The target is an anti-sigma factor antagonist.

Target sequence: MEAASRTGTPRVSRADRLSVETRPGRGPGTVVLTLDGELDHDTAEPLRDALETHSGVGRVVVDCSGLQFCDSTGLNLLLRARLRLLAAGGHVDLTGLRSPVDRIFEITGALKVFRVYEDVDAALAAPEA

Starting binder: MSEAKRIFLRLIKRLRKLVDEKEYDYITVDALEESIDSLTESEYKIMIRFLKNFIKEYEEENQ

Predicted starting complex, target first:
């Protein structure tokens, strides 16, 4: 996502900030949150808000393909959302983890906790797997 | 060992003293300790940024 728009296409105009885009998945019980930028203690609020707004859905799919960094604040937000949705019978799934975030999640053990898919299409195609 | 690795080790030791059995924090520290000899220089630097925030959150919660 480039910082400036010349054609009216929506995009994040500030480097290193986090954007969170919400869209429906397949069916009424699934929401996709698309992350772009860096998720840290300074940028976590949009993701915190989106996760709280959708805490009652059956499934939240977090598309991390644009995510460039994640600190402990970001990881804890995702872990707490997972526990909250699980308690209500739902799930938080991750997709598109890329370097260096995939290594951060591997090194911290987070990959053992989440269901992780290659991309959003893969996640939406396998709701029961 | 490299300077980044020395800093990483120091931060892990400090974090180990701060964590207890709450939720997943000790599991994360165990995983970090297992990784000490398997990171690249760029990965040590990335994890230093991660760990400094982790420690800061703990110190703020326990004041």
């Amino acid at each position: 996502m480039e910082a400036a728009s010349r054609t009216g296409t929506p995009r994040v105009s500030r480097a290193d900030r986090l954007s969170v885009e919400t869209r429906p998945g397949r069916g009424p019980g699934t929401v996709v949150l698309t992350l772009d930028g860096e998720l840290d203690h300074d940028t976590a609020e949009p993701l915190r808000d989106a996760l709280e707004t959708h805490s009652g859905v059956g499934r939240v799919v977090v598309d991390c393909s644009g995510l460039q960094f994640c600190d402990s604040t970001g990881l804890n937000l995702l872990l707490r959302a997972r526990l909250r949705l699980l308690a209500a019978g739902g799930h938080v799934d991750l997709t598109g983890l890329r370097s260096p975030v995939d290594r951060i999640f591997e090194i911290t053990g987070a990959l053992k906790v989440f269901r992780v898919y290659e991309d959003v299409d893969a996640a939406l195609a396998a709701p029961e797997a | 060992m490299s300077e980044a690795k020395r800093i990483f080790l120091r931060l892990i030791k400090r974090l180990r003293k701060l964590v207890d059995e709450k939720e997943y924090d000790y599991i994360t520290v165990d995983a970090l300790e297992e990784s000490i000899d398997s990171l690249t220089e760029s990965e040590y630097k990335i994890m230093i940024r991660f760990l400094k925030n982790f420690i800061k959150e703990y110190e703020e919660e326990n004041q």

Every structure and binding effect here is a computed prediction, not a measurement.

## Variant 1: D25F, Y26Q, N53S, E57Q

What would you expect D25F, Y26Q, N53S and E57Q to do to binding?

Prediction: Probably weaken it, so the starting binder remains our reference, the design to beat.

On binder helix 3, Asn53 and Glu57 both hydrogen-bond to target Ser72 and Thr73, with Asn53 also reaching Asp71. Binder Asp25 and Tyr26, on helix 2, make no steady contact. Disturbing those hydrogen bonds may be the cost, but the variant has no reliable pose to check.

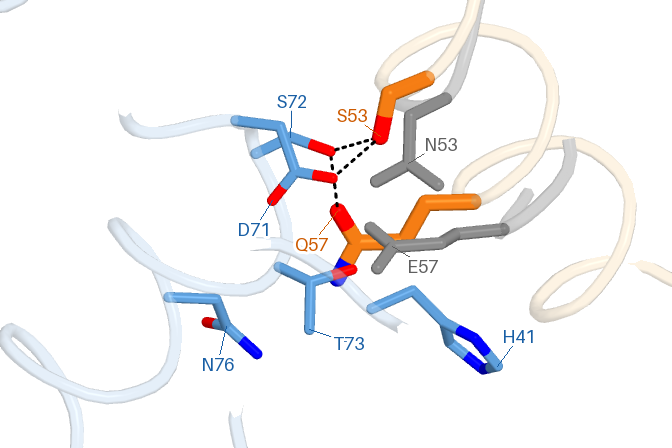
N53S and E57Q beside target Asp71, Ser72 and Thr73, with old side chains gray, new ones orange and target residues blue. In every panel, a dashed line is a polar contact in that particular model; a bond that most other predictions lack is treated as absent in the text.

## Variant 2: N53Q

How does binding shift, if at all, with N53Q alone?

Prediction: It hardly shifts, and the reference stays.

One carbon longer than asparagine, binder Gln53 still rests against target Asp71 but trades its hydrogen bonds to Asp71, Ser72 and Thr73 for one to His41. Meanwhile, helix 2 gains contact with target Leu79 and loses it with Thr108. The exchanges may cancel out.

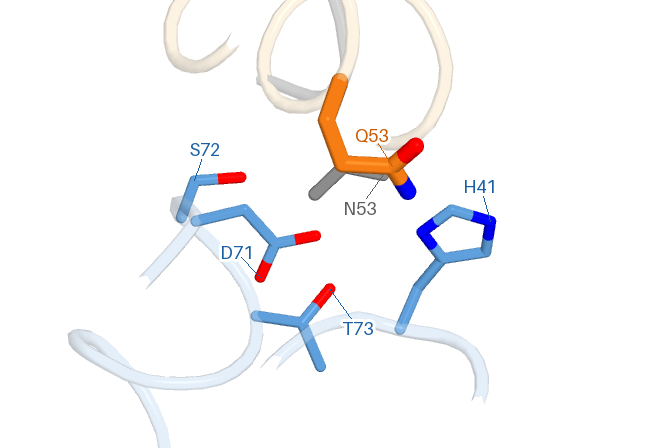
N53Q with target His41, Asp71, Ser72 and Thr73.

## Variant 3: M47S, E57L

Claim: M47S with E57L improves predicted binding. Agree or disagree?

Prediction: Disagree; it binds far worse, and both changes are dropped.

In the reference, Met47 on binder helix 3 lies against target Ile104 and Ile107, a greasy patch that small, polar serine would cover poorly. Leucine also cannot make Glu57's hydrogen bonds. With no trustworthy pose, either change could be responsible.

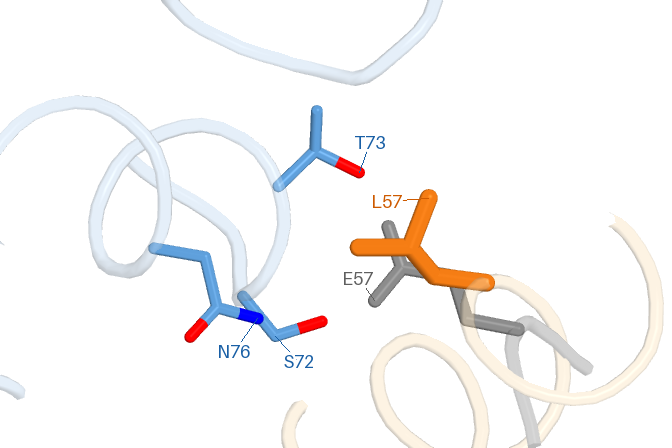
E57L near target Ser72, Thr73 and Asn76.

## Variant 4: L15A, I46F, N53Q, E57L

Any binding benefit from L15A, I46F, N53Q and E57L?

Prediction: None. The set is a liability and is discarded.

Binder Leu15, on helix 1, has no steady target contact, while Ile46 on helix 3 meets target Phe69, Pro100 and Ile104. The other two changes alter both hydrogen-bond partners of target Ser72 and Thr73. The variant's placement is uncertain, so contacts cannot identify the cause.

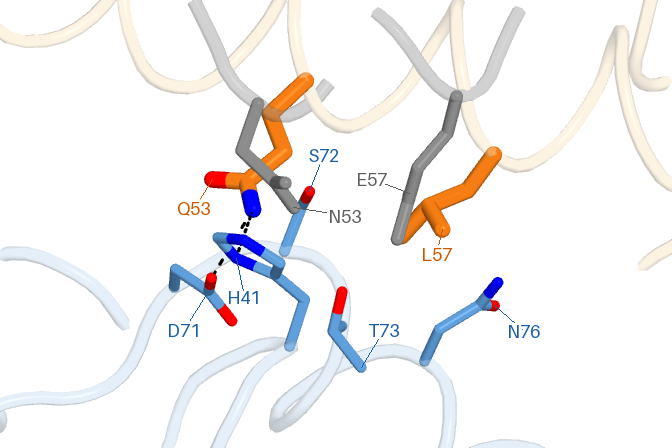
N53Q and E57L beside target Asp71, Ser72 and Thr73.

## Variant 5: A31S, L32M

Were the binder to carry A31S and L32M, how would it fare?

Prediction: Likely better than the reference, which it replaces.

Both sit on binder helix 2. Ser31 keeps alanine's contact with target Thr108 and adds hydrogen bonds to the backbone of Ile107 and Gly109. Where binder Leu32 only grazes target Ile107, Met32 packs against Ile107 and Thr108 and forms a backbone-to-backbone hydrogen bond with Ile107. The new hydroxyl, the flexible methionine or both may seat the helix more snugly.

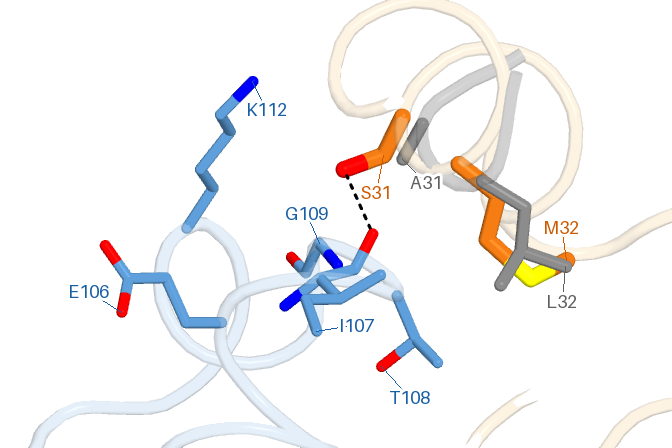
A31S and L32M with target Ile107, Thr108 and Gly109.

## Variant 6: D25Y, R49K

What should D25Y and R49K do to binding strength?

Prediction: Probably increase it. Both changes carry forward.

Binder Tyr25 reaches target Leu83, where aspartate had no steady partner. On helix 3, Lys49 gives up arginine's contact with target Phe69. An aromatic ring against leucine is a plausible source of the gain, though neither change is tested alone.

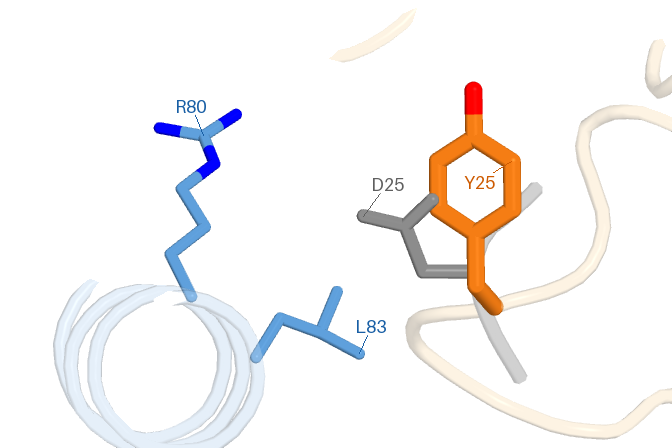
D25Y near target Arg80 and Leu83.

## Variant 7: L11A, I46F

Which way does binding move, if at all, with L11A and I46F?

Prediction: It stays about level, so neither is kept.

Binder position 11, on helix 1, makes no steady contact either way. The larger Phe46 retains target Ile104 and adds Phe69, which Ile46 does not hold in this reference. The extra contact brings no evident gain in this pairing.

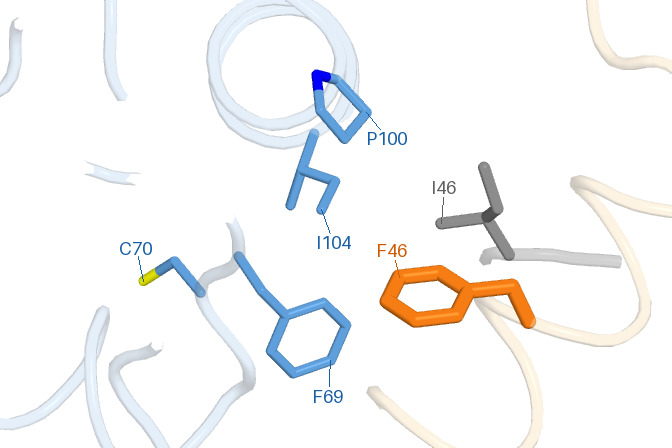
I46F among target Phe69, Pro100 and Ile104.

## Variant 8: Y24M

Claim: Y24M is predicted to bind better than the reference. Agree or disagree?

Prediction: Agree, it binds better and becomes the reference.

Tyr24 on binder helix 2 has no stable contact, whereas Met24 settles against target Leu79, Arg80 and Leu83. Nearby, binder Ile27 picks up target Val113. This single change earns the credit, probably because a flexible, nonpolar chain fits the target's helical surface better than a rigid ring.

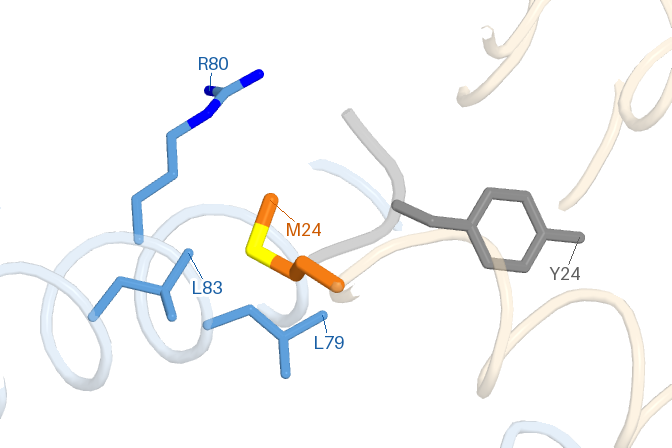
Y24M with target Leu79, Arg80 and Leu83, the old binder overlaid on the new pose.

## Variant 9: I27V, I46T

Is there anything to gain from I27V and I46T?

Prediction: No benefit, no harm. The reference stands.

Binder Val27 still reaches target Val113, while the smaller, more polar Thr46 only brushes target Ile104, against which isoleucine packs. Both positions seem to tolerate some trimming.

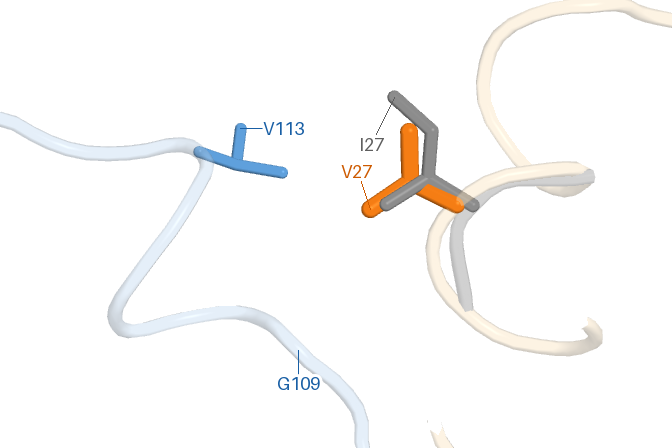
I27V near target Gly109 and Val113.

## Variant 10: N53Q

How would the current reference fare if it carried N53Q?

Prediction: Likely worse, so Asn53 stays.

Binder Gln53 touches target Ser72 but loses asparagine's hydrogen bonds to Ser72 and Thr73. In variant 2, where the same change is neutral, it finds a replacement bond to target His41. Here it finds none, which may explain the difference.

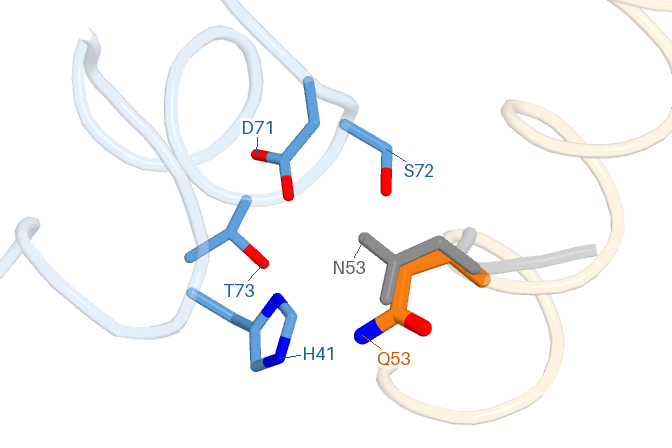
N53Q beside target His41, Asp71, Ser72 and Thr73.

## Variant 11: Y26K, N53Q, E57L

What effect would you expect from Y26K, N53Q and E57L together?

Prediction: Probably next to none, and the reference is unchanged.

This time binder Gln53 hydrogen-bonds to target Asp71, Ser72 and Thr73. Binder Leu57 loses glutamate's hydrogen bond to target Thr73 but still leans on it, and position 26 has no steady contact. Glutamine seems acceptable at 53 when it finds polar partners.

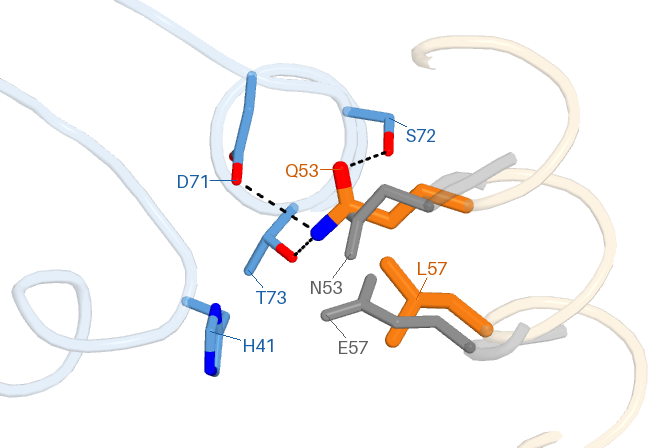
N53Q and E57L with target Asp71, Ser72 and Thr73.

## Variant 12: T28I, S31A

Does binding shift with T28I and S31A?

Prediction: Not appreciably, so the pair is set aside.

On binder helix 2, Ile28 extends threonine's contact with target Thr108 to Leu79 and Val113. Binder Ala31, lacking a hydroxyl, loses the hydrogen bonds to the target backbone at Ile107 and Gly109. A hydrophobic gain may be offsetting a polar loss.

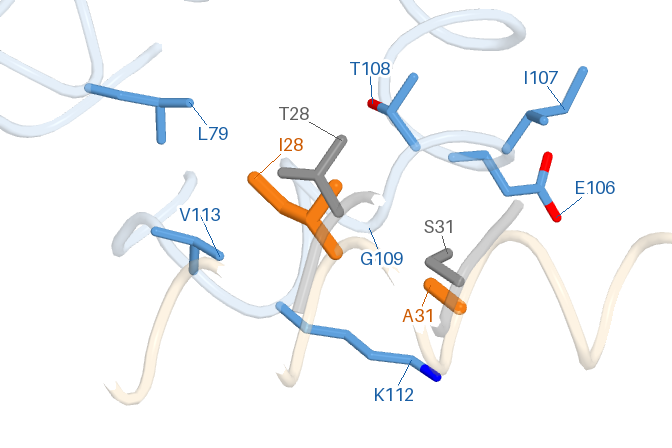
T28I and S31A among target Leu79, Ile107, Thr108, Gly109 and Val113.

## Variant 13: T28N, M32I

Claim: T28N with M32I beats the reference in modeled binding. Agree or disagree?

Prediction: Disagree; it is far worse and is not kept.

Binder Asn28 barely reaches target Thr108, where threonine sits close. Ile32 preserves methionine's contacts, but binder Met24 loses target Leu79, Arg80 and Leu83. A more polar residue at 28 or a branched one at 32 may shift helix 2 enough to lift Met24 away.

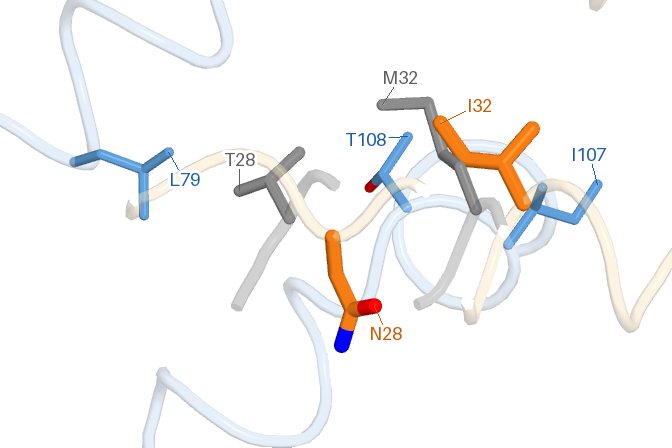
T28N and M32I near target Leu79, Ile107 and Thr108.

## Variant 14: F8Y, T28I, I46F

Any benefit from F8Y, T28I and I46F?

Prediction: Yes, binding improves, and all three join the reference.

Binder Ile28 swaps target Thr108 for hydrophobic Leu79 and Val113, this time with Ser31 in place. Binder Phe46 adds target Phe69, while Tyr8 on helix 1 just grazes target Ile107, where Phe8 had no steady contact. Broader nonpolar packing probably helps, though no one change is isolated.

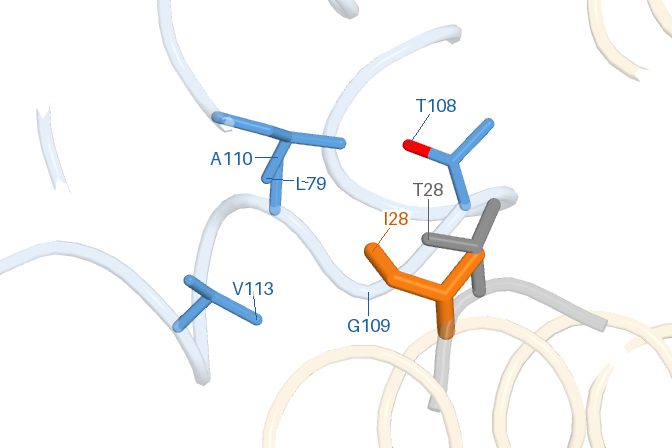
T28I with target Leu79, Thr108 and Val113.

## Variant 15: S31N, N53L

Were S31N and N53L added, how would the binder compare?

Prediction: Likely far worse than the reference, which stays.

Binder Leu53 touches target Thr73 and Asn76 but cannot make asparagine's hydrogen bonds to Ser72 and Thr73. Binder Asn31 keeps serine's bonds to the target backbone at Glu106 and Ile107, trading the Gly109 bond for one to Lys112. Binder Met32 also loses its backbone bond to target Ile107. Disturbing two polar anchors at once may explain the large drop.

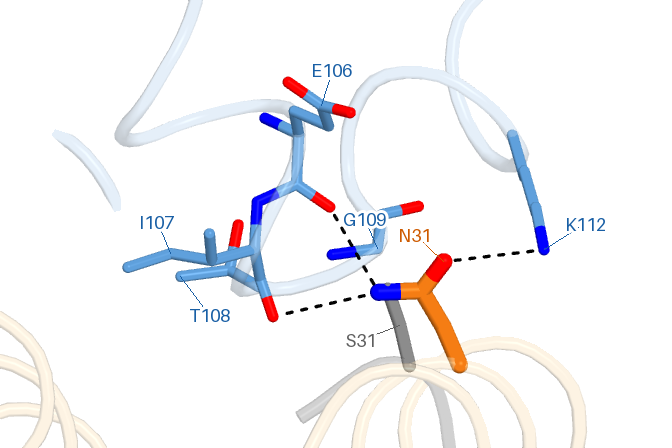
S31N beside target Glu106, Ile107, Gly109 and Lys112.

## Variant 16: S31T

What might S31T do to the strength of binding?

Prediction: Probably nothing, so Ser31 remains.

Binder Thr31 gives up serine's bonds to the target backbone, instead packing against Thr108 and Gly109 and hydrogen-bonding to Lys112. The backbone of target Ile107 loses binder Met32 as a bonding partner but gains binder Ser35, which may compensate.

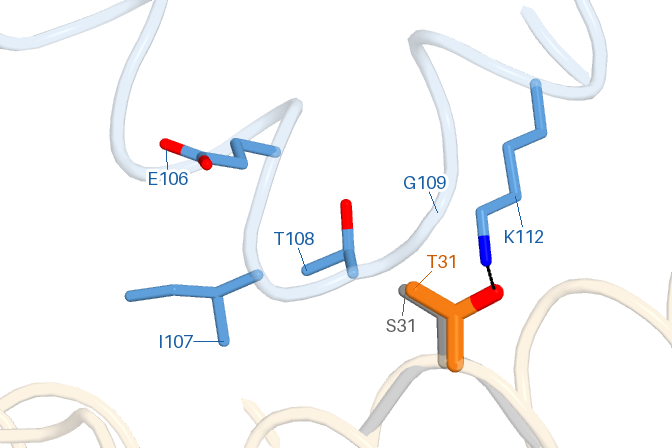
S31T with target Ile107, Thr108, Gly109 and Lys112.

## Variant 17: L9K, E23P, Y26K, E57L

How does binding respond to L9K, E23P, Y26K and E57L?

Prediction: It shifts upward, making this the reference.

Binder Leu57 replaces glutamate's hydrogen bonds to target Thr73 and Asn76 with packing against both. Binder positions 9 (helix 1), 23 and 26 (helix 2) have no steady contact before or after. Since E57L also appears in neutral and worse variants, the contacts alone do not explain the gain.

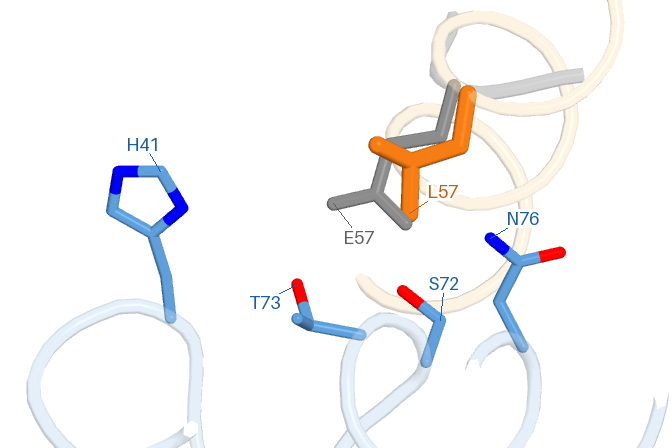
E57L near target Ser72, Thr73 and Asn76.

## Variant 18: Y25D, S42K, E43D

Claim: Y25D, S42K and E43D strengthen predicted binding. Agree or disagree?

Prediction: Disagree; binding weakens, and all three are dropped.

On binder helix 3, Asp43 keeps glutamate's salt bridge to target Arg103, and position 42 has no steady contact either way. Binder Asp25 loses tyrosine's light touch on target Leu79 and Leu83. A charge near those leucines may be unwelcome, but such small differences leave the cause open.

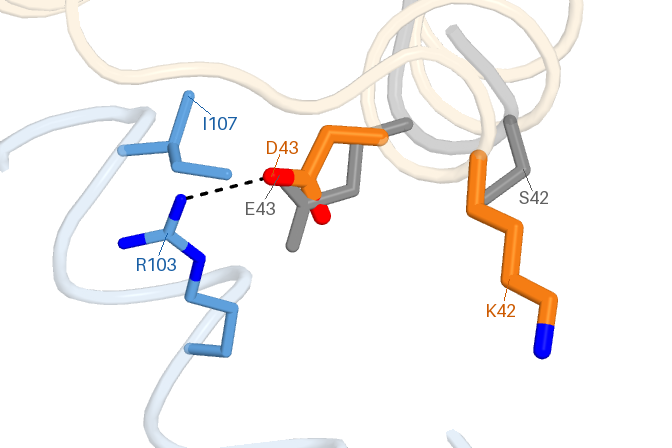
S42K and E43D with target Arg103 and Ile107.

## Variant 19: I28Y, F50Y

How would a binder carrying I28Y and F50Y fare?

Prediction: Likely far worse than the reference, so neither is adopted.

On binder helix 3, Tyr50 keeps most of phenylalanine's contacts but loses target Leu75. Binder Tyr28 holds target Leu79 and Val113 but loses Thr108, while binder Met24 parts from target Leu79, Arg82 and Val113. The added hydroxyl at 50 may suit its site poorly, or the bulky ring at 28 may crowd out Met24.

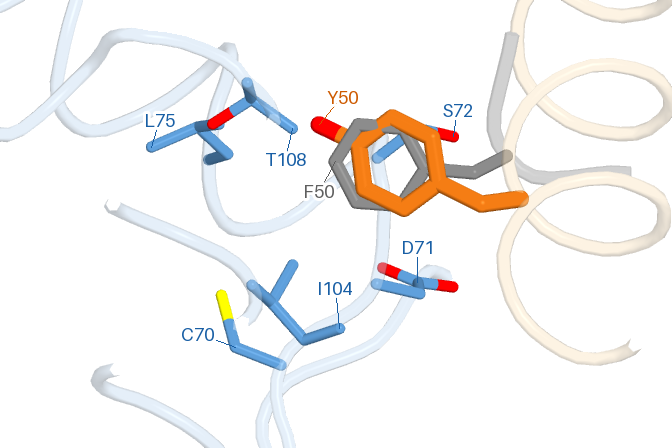
F50Y among target Asp71, Ser72, Leu75, Ile104 and Thr108.

## What this target wants

The best design is variant 17, predicted to bind far better than the start, with a confidently modeled interface. It carries F8Y, L9K, E23P, Y24M, D25Y, Y26K, T28I, A31S, L32M, I46F, R49K and E57L.

Final binder: MSEAKRIYKRLIKRLRKLVDEKPMYKIIVDSMEESIDSLTESEYKFMIKFLKNFIKLYEEENQ

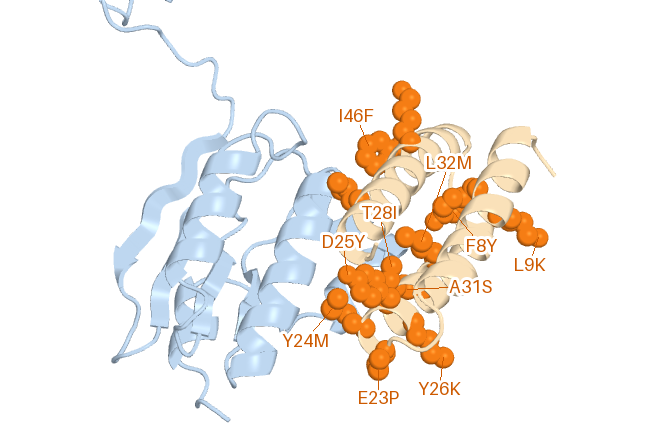
The final complex, with the target pale blue, the binder pale orange and side chains that differ from the start as orange spheres.

On binder helix 2, the predictions favor nonpolar, nonaromatic side chains at 24, 27 and 28, covering target Leu79, Leu83 and Val113. They also favor a small hydroxyl at 31, where serine bonds to the target backbone around Ile107, alongside methionine at 32.

On binder helix 3, they favor hydrophobic Phe46, Met47 and Phe50 over target Phe69, Leu75, Ile104 and Ile107, then Asn53 as a hydrogen-bond partner for target Ser72 and Thr73. Binder Phe54 and Leu57 extend the packing to target Asn76, though leucine's value there is uncertain. Binder Glu34, Glu43 and Glu61 form modeled salt bridges with target Lys112, Arg103 and Arg80, respectively.

The predictions disfavor combinations that pull binder Met24 off its patch, leave position 53 without hydrogen bonds, or put aspartate at 25, asparagine or tyrosine at 28, serine at 47 or tyrosine at 50. Most of these warnings come from changes made together, so each residue's share remains an inference.